Scientist: The target is a non-canonical purine NTP pyrophosphatase from a Caldilineaceae bacterium: MSLILATSSAHKAEEIAHVLERPLTRHALDLPEVQAIDVQQVIEAKVKAAYATVQQPVLVEDTGLLIHSWQGLPGALIRWFLETVGNDGICTMLAQFADRSATAITCIGYFDGTHYQTFLGETTGQIAAQPRGTSGFGWDPIFVPDGYHKTFAELKETEIVAVSMRRKATLALKQFLDMQEELRHTL

The starting nanobody, numbered sequentially along its chain, is: QVQLQESGGGLVQPGGSLRLSCAASGSILSIYAMGWYRQAPGKQREQVATIFKDGSTNYADSVKGRFTISRDNAKNTVYLQMNSLKPEDTAVYYCNADRGSLVSGDYDSWGQGTQVTVSS

Predicted structure:
Amino acid sequence: MSLILATSSAHKAEEIAHVLERPLTRHALDLPEVQAIDVQQVIEAKVKAAYATVQQPVLVEDTGLLIHSWQGLPGALIRWFLETVGNDGICTMLAQFADRSATAITCIGYFDGTHYQTFLGETTGQIAAQPRGTSGFGWDPIFVPDGYHKTFAELKETEIVAVSMRRKATLALKQFLDMQEELRHTL
Amino acid sequence: QVQLQESGGGLVQPGGSLRLSCAASGSILSIYAMGWYRQAPGKQREQVATIFKDGSTNYADSVKGRFTISRDNAKNTVYLQMNSLKPEDTAVYYCNADRGSLVSGDYDSWGQGTQVTVSS
């Protein structure tokens, strides 16, 4: 019995399944979107709505950008910022602050009808003075992960593995699922 | 930011064929995957066919051998050739473009859908 991932993204589903070493079933559900800075609040609402629809163990995933001088804004509201002021706007608004540090965070939510669990992947870094790079999408051109002088949009594919929040969150999920399988075999 | 427009739906008899088109407002060369989903009344949306950037394809079991997905990068258009149509194929068909960002989250786009009706 394969886990359901509530996403329309073939890319996300294949990446998560590969890292998990487990099959996933992809469902493109039309779910309500809770609006919050805290990605974990968004994920809790999303995974419970997904479960109410599919009535099977289900995963959801979401990503946020926490700018420390802005007390964690935009967080999970990042899409609003991209759609309004854009990457240039974010860089310009942050120019008034000496501290340009930020955390990129991905949260995977799991719910099986009884047990709710989240799995976090974080990458710290800085917001670039201006957008750089042509690969990637979204805010990739403005986030410079620690240890690099390149934005996410400038990194090679081999470098992305080391900084991927989704990969980190998925590895945490894998440990959880592997532990549950071990308990079933011991009982 | 990519806008998608489906066309080619309609009413067809069982055993008939239709060809759906999904025109994108910009280049599809950098898009990780494009595909077709369908939703019948009262049912969940389900994957039908996906074509990846590298040209590989994936199909739902219910349509294998009958449907073919293809793309024309010069026209920024993805096609779904649907042959041997059955009443069970009746649904609204949606085009989806998955941009495939590994680090900044999901940015996919949906069309508004095109109705396919296979009369029994």

Where does it sit?

Colleague: Its CDR3 spans target Ser9 to Lys12, the Phe137 to Asp140 loop, and Met165 and Arg166. CDR1, CDR2 and the framework add contacts around target Ser8 and Ala10. All structures and outcomes here are computed, not measured. Each round modifies the template, the best design so far.

Scientist: Binder Leu102 rests against target Ile160. Does Leu102His make binding less effective?

Colleague: No, it is predicted to be more effective, and becomes the template. The pose shifts, and His102 packs against and hydrogen-bonds to target Trp139 and Asp140. A polar ring probably suits that aspartate.

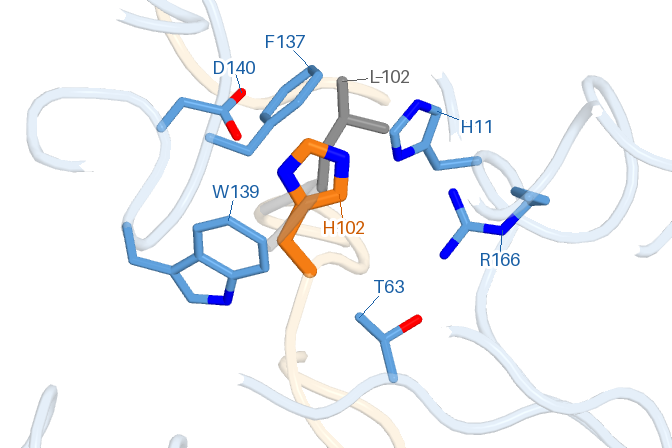
Leu102His is shown, old side chain gray and new orange, with target Trp139 and Asp140 in blue. Each close-up shows one of several predicted models, with close polar atoms joined by dashes; the text goes by what most predictions agree on, which may be fewer bonds.

Scientist: Binder Ser30 has no stable contact, while Asp108 hydrogen-bonds to target Ser8. Ser30Thr with Asp108Ala: keep or toss?

Colleague: Toss; predicted binding worsens. Thr30 stays unengaged and Ala108 only grazes target Ser8. The lost hydrogen bond may matter, though neither substitution is tested alone.

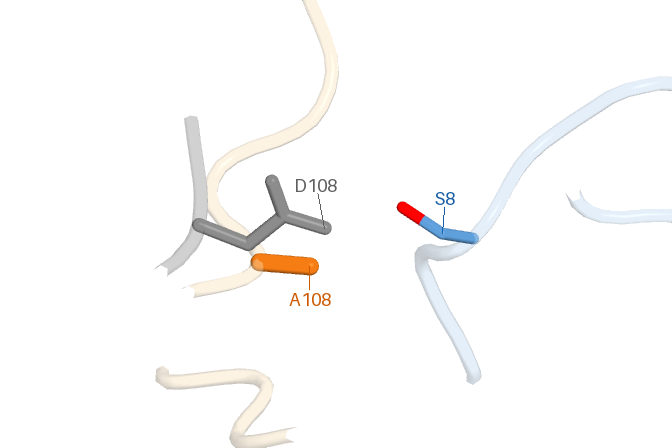
Asp108Ala is shown with target Ser8.

Scientist: Binder Asp98 hydrogen-bonds to target Ser9 and the backbone of Ala10 and His11. Does Asp98Val impair binding?

Colleague: Yes, severely in the prediction, with no reliable pose. Valine's side chain cannot accept those bonds, which probably anchor CDR3 at the start of a target helix.

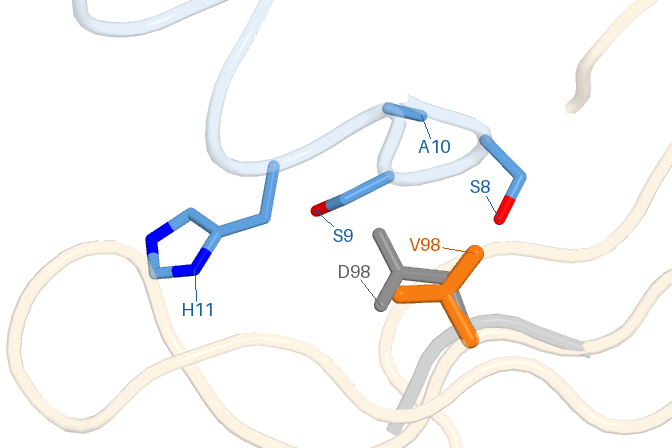
Asp98Val is overlaid on the earlier pose beside target Ser9 to His11.

Scientist: Binder Tyr32, in CDR1, touches target Ala10, His11 and Phe137. How does Tyr32Phe fare with Asp98Thr, at that hydrogen-bonding position?

Colleague: Far worse, by prediction, and its placement is uncertain. Threonine is polar, but perhaps cannot stand in for a carboxylate. Phe32's share is unknown.

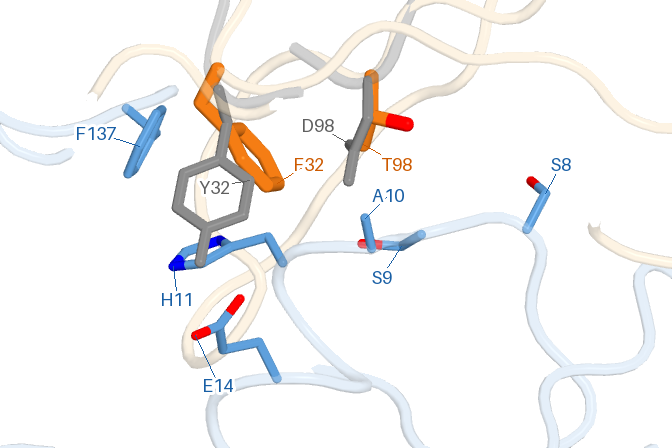
Tyr32Phe and Asp98Thr are overlaid on the earlier pose beside target Ala10, His11 and Phe137.

Scientist: Binder Phe52, in CDR2, meets target Ala10 and Glu14, on the helix Asp98 holds. Does Phe52Leu with Asp98Tyr grip more tightly?

Colleague: Seemingly not; the modelled grip loosens greatly, with no dependable pose. Losing the carboxylate again could suffice, though Leu52 may contribute.

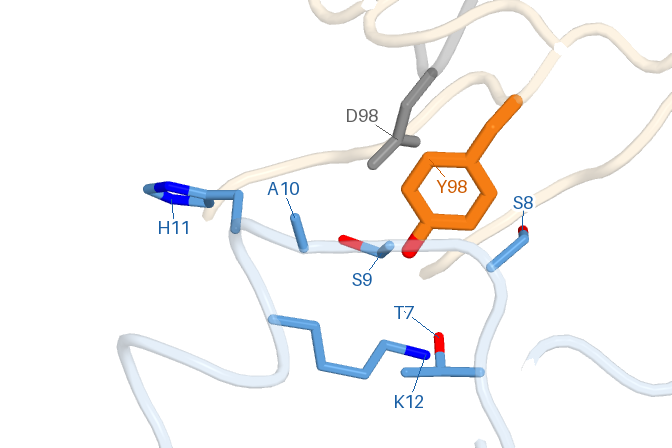
Asp98Tyr is shown with target Thr7 to Lys12.

Scientist: Binder Gly100 just brushes target His11 and Phe137. Is binding gained or reduced with Gly100Asp?

Colleague: Reduced, in the prediction. No trustworthy pose explains it; the loop may need glycine's flexibility or small size.

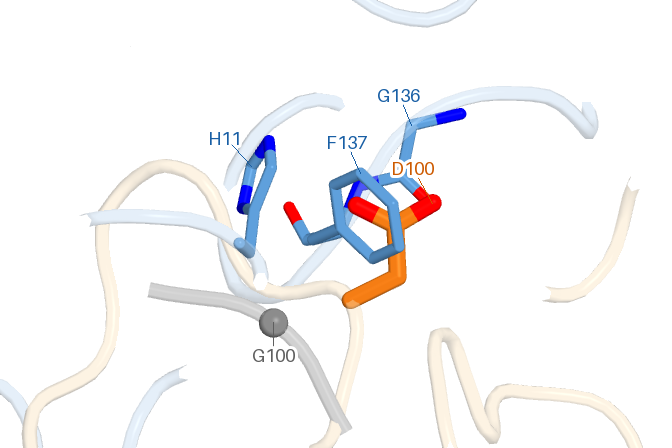
Gly100Asp is overlaid on the earlier pose beside target His11 and Phe137.

Scientist: Binder Tyr32 touches target Ala10, His11 and Phe137, and Gly105's backbone bonds to target Lys12 and Asp62. Do Tyr32Met and Gly105Phe make the binder less effective?

Colleague: No, more effective as modelled, and both enter the template. In a shifted pose, Met32 touches target His11, while Phe105 nestles among target Arg79, Leu82 and Phe137 to Trp139. Burying that ring plausibly helps, though the credit cannot be divided.

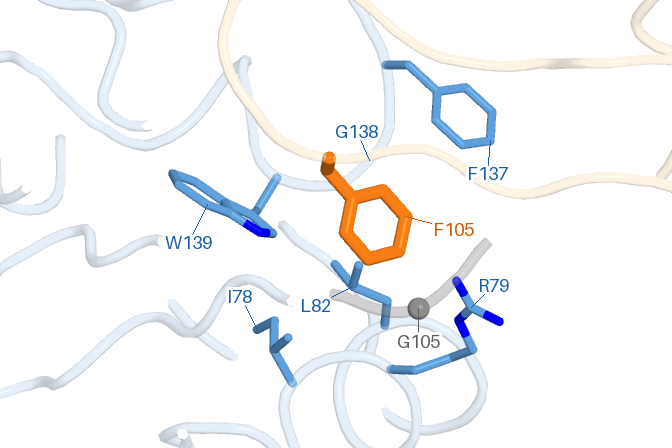
Gly105Phe is shown with target Arg79, Leu82, Phe137 and Trp139.

Scientist: Binder Asp98 now also bonds to target His11's side chain. Asp98Gly: keep or toss?

Colleague: Toss; predicted binding worsens sharply. Gly98 scarcely reaches target His11, the pose moves, and framework Tyr37 loses its bonds to target Ser8 and Arg26. This again suggests an anchoring carboxylate.

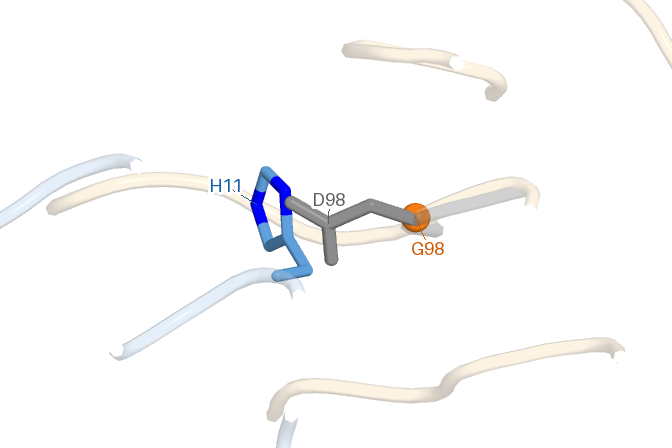
Asp98Gly is shown with target His11.

Scientist: Binder Arg99 leans on target Phe137, and Ser101 hydrogen-bonds to target Asp140 and His11. Do Arg99Gly and Ser101Asp impair binding?

Colleague: Yes, computed binding is impaired. Gly99 loses that packing, and Asp101 puts negative charge beside target Asp140. Either could be responsible.

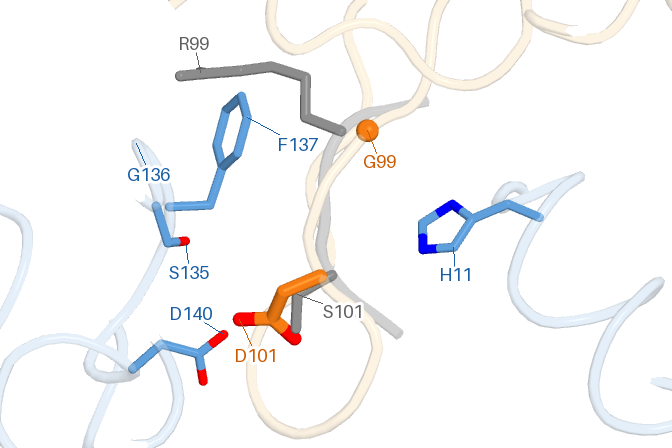
Arg99Gly and Ser101Asp are shown with target Phe137 and Asp140.

Scientist: Binder Ser104 touches target Trp139 and Met165, and its backbone bonds to target Arg166. How does Ser104Asp fare against the template?

Colleague: It is predicted to fare worse, despite a salt bridge to target Arg166 and extra hydrogen bonds. Repulsion from nearby target Glu15, or the cost of burying a charge, may outweigh them.

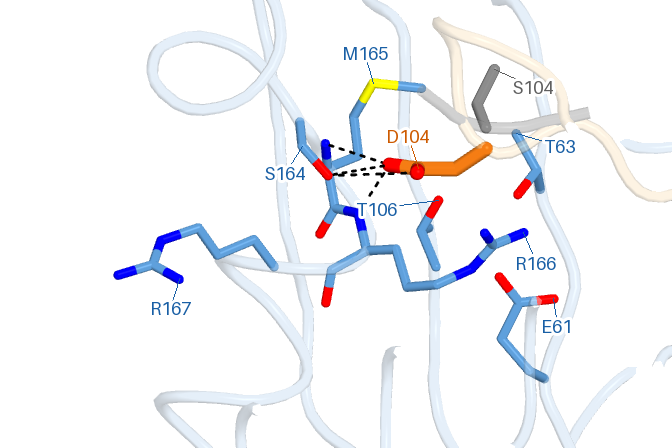
Ser104Asp is shown with target Ser164, Met165 and Arg166.

Scientist: Back at binder Asp98, bonded to target Ser9 through His11, does Asp98Arg hold more tightly?

Colleague: Seemingly not; the modelled hold is far looser, without a credible pose. A long, positive side chain probably mismatches the backbone NH groups there.

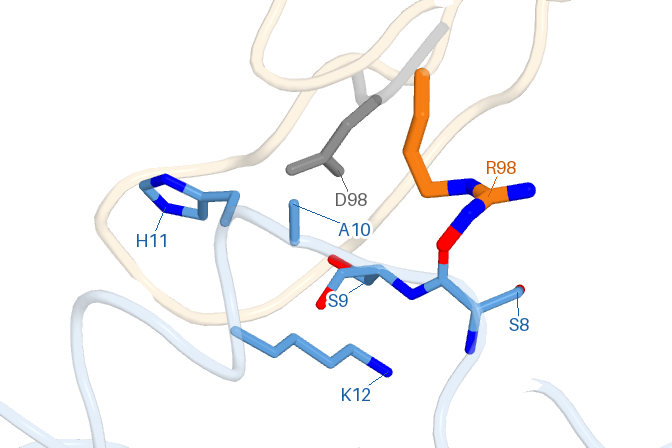
Asp98Arg is shown with target Ser8 to Lys12.

Scientist: Binder Ser104 lies against target Trp139 and Met165, while Asp106 forms salt bridges with target Lys12 and Arg166. Is binding gained or reduced with Ser104Lys and Asp106Asn?

Colleague: Greatly reduced, by prediction, with the placement unresolved. Adding positive charge while removing negative charge near those basic residues may be the trouble.

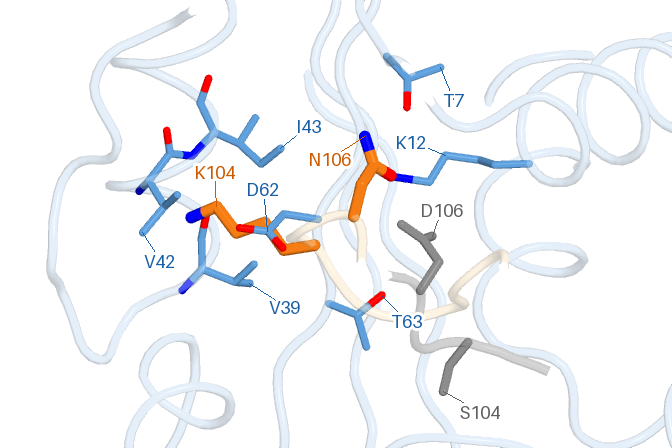
Ser104Lys and Asp106Asn are overlaid on the earlier pose beside target Lys12, Asp62 and Thr63.

Scientist: Binder Ser101 bonds to target Asp140, and Ser104's backbone to target Arg166. Do Ser101Arg and Ser104Pro make binding less effective?

Colleague: Yes, far less, as computed. The pose shifts, with Arg101 pairing with target Glu157 and Pro104 meeting target Ile78. Both serines' hydrogen bonds vanish, and proline may distort the loop.

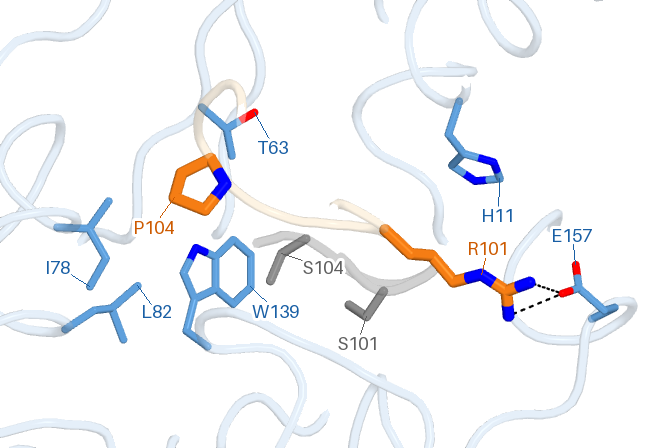
Ser101Arg and Ser104Pro are shown with target Ile78 and Glu157.

Scientist: Binder Gly100 skims target His11 and Phe137, and Val103 contacts target Phe152 and Ile160. Gly100Arg with Val103Ala: keep or toss?

Colleague: Toss; expected binding worsens. Arg100 gains a salt bridge to target Glu157, but Ala103 trades target Ile160 for Trp139. Less hydrophobic bulk or a stiffer loop could explain it.

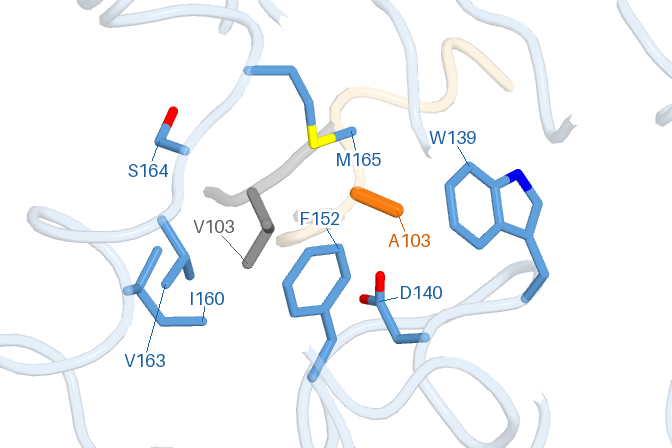
Val103Ala is shown with target Trp139, Phe152 and Ile160.

Scientist: Binder Asp98 holds target Ser9 through His11, and Tyr107 rests on target Arg79 and Phe137. Do Asp98Glu and Tyr107Ser impair binding?

Colleague: No, predicted binding is about the same, and the template stays. Glu98 preserves the bonds to target Ser9 and the helix backbone, while Ser107 retains little contact. A longer acid seems acceptable, though opposing effects might cancel.

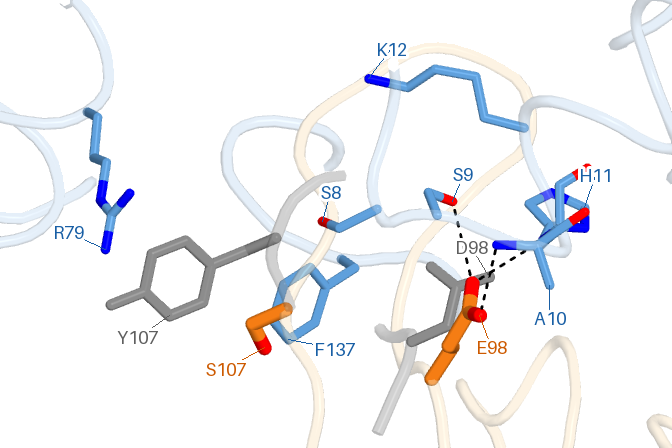
Asp98Glu and Tyr107Ser are shown with target Ser9, His11, Arg79 and Phe137.

Scientist: Binder Val103 still touches target Phe152 and Ile160. How does Val103Phe fare?

Colleague: Better in the prediction, so it joins the template. Phe103 keeps both contacts and adds target Asp140, Val163, Ser164 and Met165. The ring probably fills this largely hydrophobic pocket more completely.

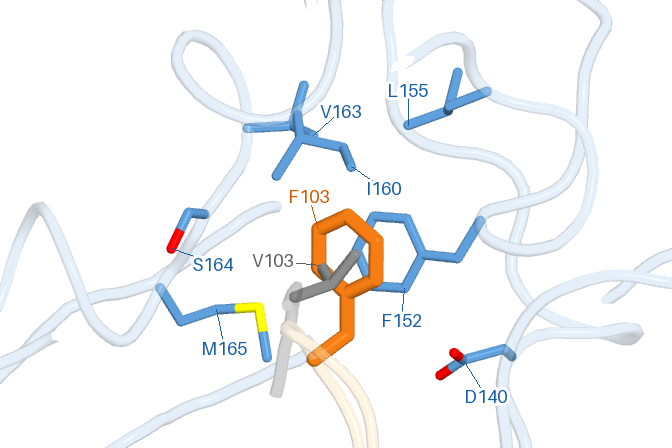
Val103Phe is shown with target Phe152, Ile160, Val163 and Met165.

Scientist: Binder Asp98 bonds to the target helix start, and Asp106 pairs with target Lys12 but lies near target Glu61. Does Asp98Glu with Asp106Ser grip more tightly?

Colleague: Seemingly yes, as modelled, and both carry forward. Glu98 keeps the bonds to target Ala10 and His11, while Ser106 makes only glancing contacts. Relief from target Glu61's repulsion may outweigh the lost salt bridge, but neither substitution is isolated.

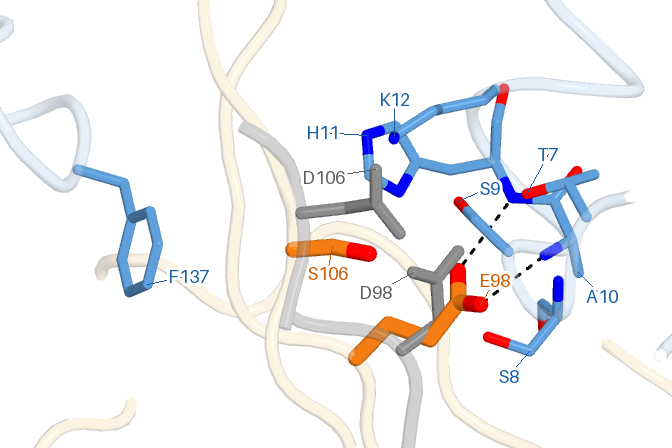
Asp98Glu and Asp106Ser are shown with target Ser9 to Lys12.

Scientist: Binder Met32 lies against target His11, and Asp108 now hardly meets target Ser8. Is binding gained or reduced with Met32Asp and Asp108Thr?

Colleague: Predicted binding is greatly reduced. Asp32 still touches target His11 and Thr108 hydrogen-bonds to target Ser8, so local contacts don't explain it. Elsewhere, binder Ser30 leaves target Phe137, and binder Tyr107 loses a bond to target Arg79.

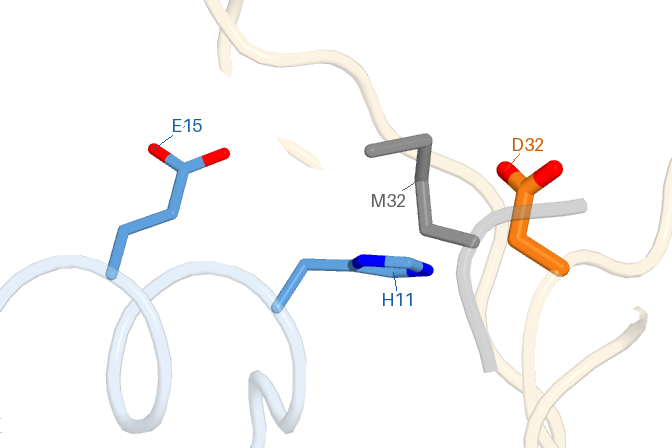
Met32Asp is shown with target His11 and Glu15.

Scientist: Which design is best overall?

Colleague: The one carrying Tyr32Met, Asp98Glu, Leu102His, Val103Phe, Gly105Phe and Asp106Ser, which has a confident modelled interface and is predicted to bind far better than the start: QVQLQESGGGLVQPGGSLRLSCAASGSILSIMAMGWYRQAPGKQREQVATIFKDGSTNYADSVKGRFTISRDNAKNTVYLQMNSLKPEDTAVYYCNAERGSHFSFSYDSWGQGTQVTVSS

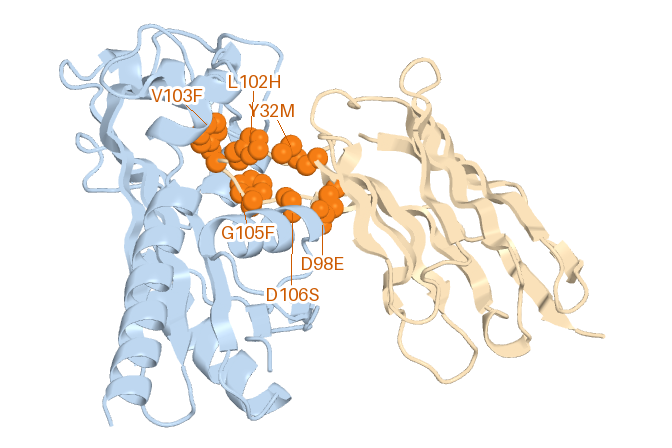
The final complex shows the target in pale blue and the binder in pale orange, with changed side chains as orange spheres.

Scientist: What does this target want from a binder?

Colleague: The predictions favor an interface carried by CDR3. Binder position 98 needs a carboxylate, Asp or Glu, facing the backbone of target Ala10 and His11. Phenylalanine suits position 103, against target Phe152, Ile160 and Met165, and histidine suits 102, ending up bonded to target Glu15.

On evidence from paired substitutions, they also favor binder Phe105 against target Leu82 and Phe137, Met32 against target His11, and a small, neutral Ser106. Binder Arg99, Gly100, Ser101 and Ser104 appear worth preserving. They disfavor losing the acid at 98 or putting charge at 100, 101 or 104, even when a new salt bridge forms.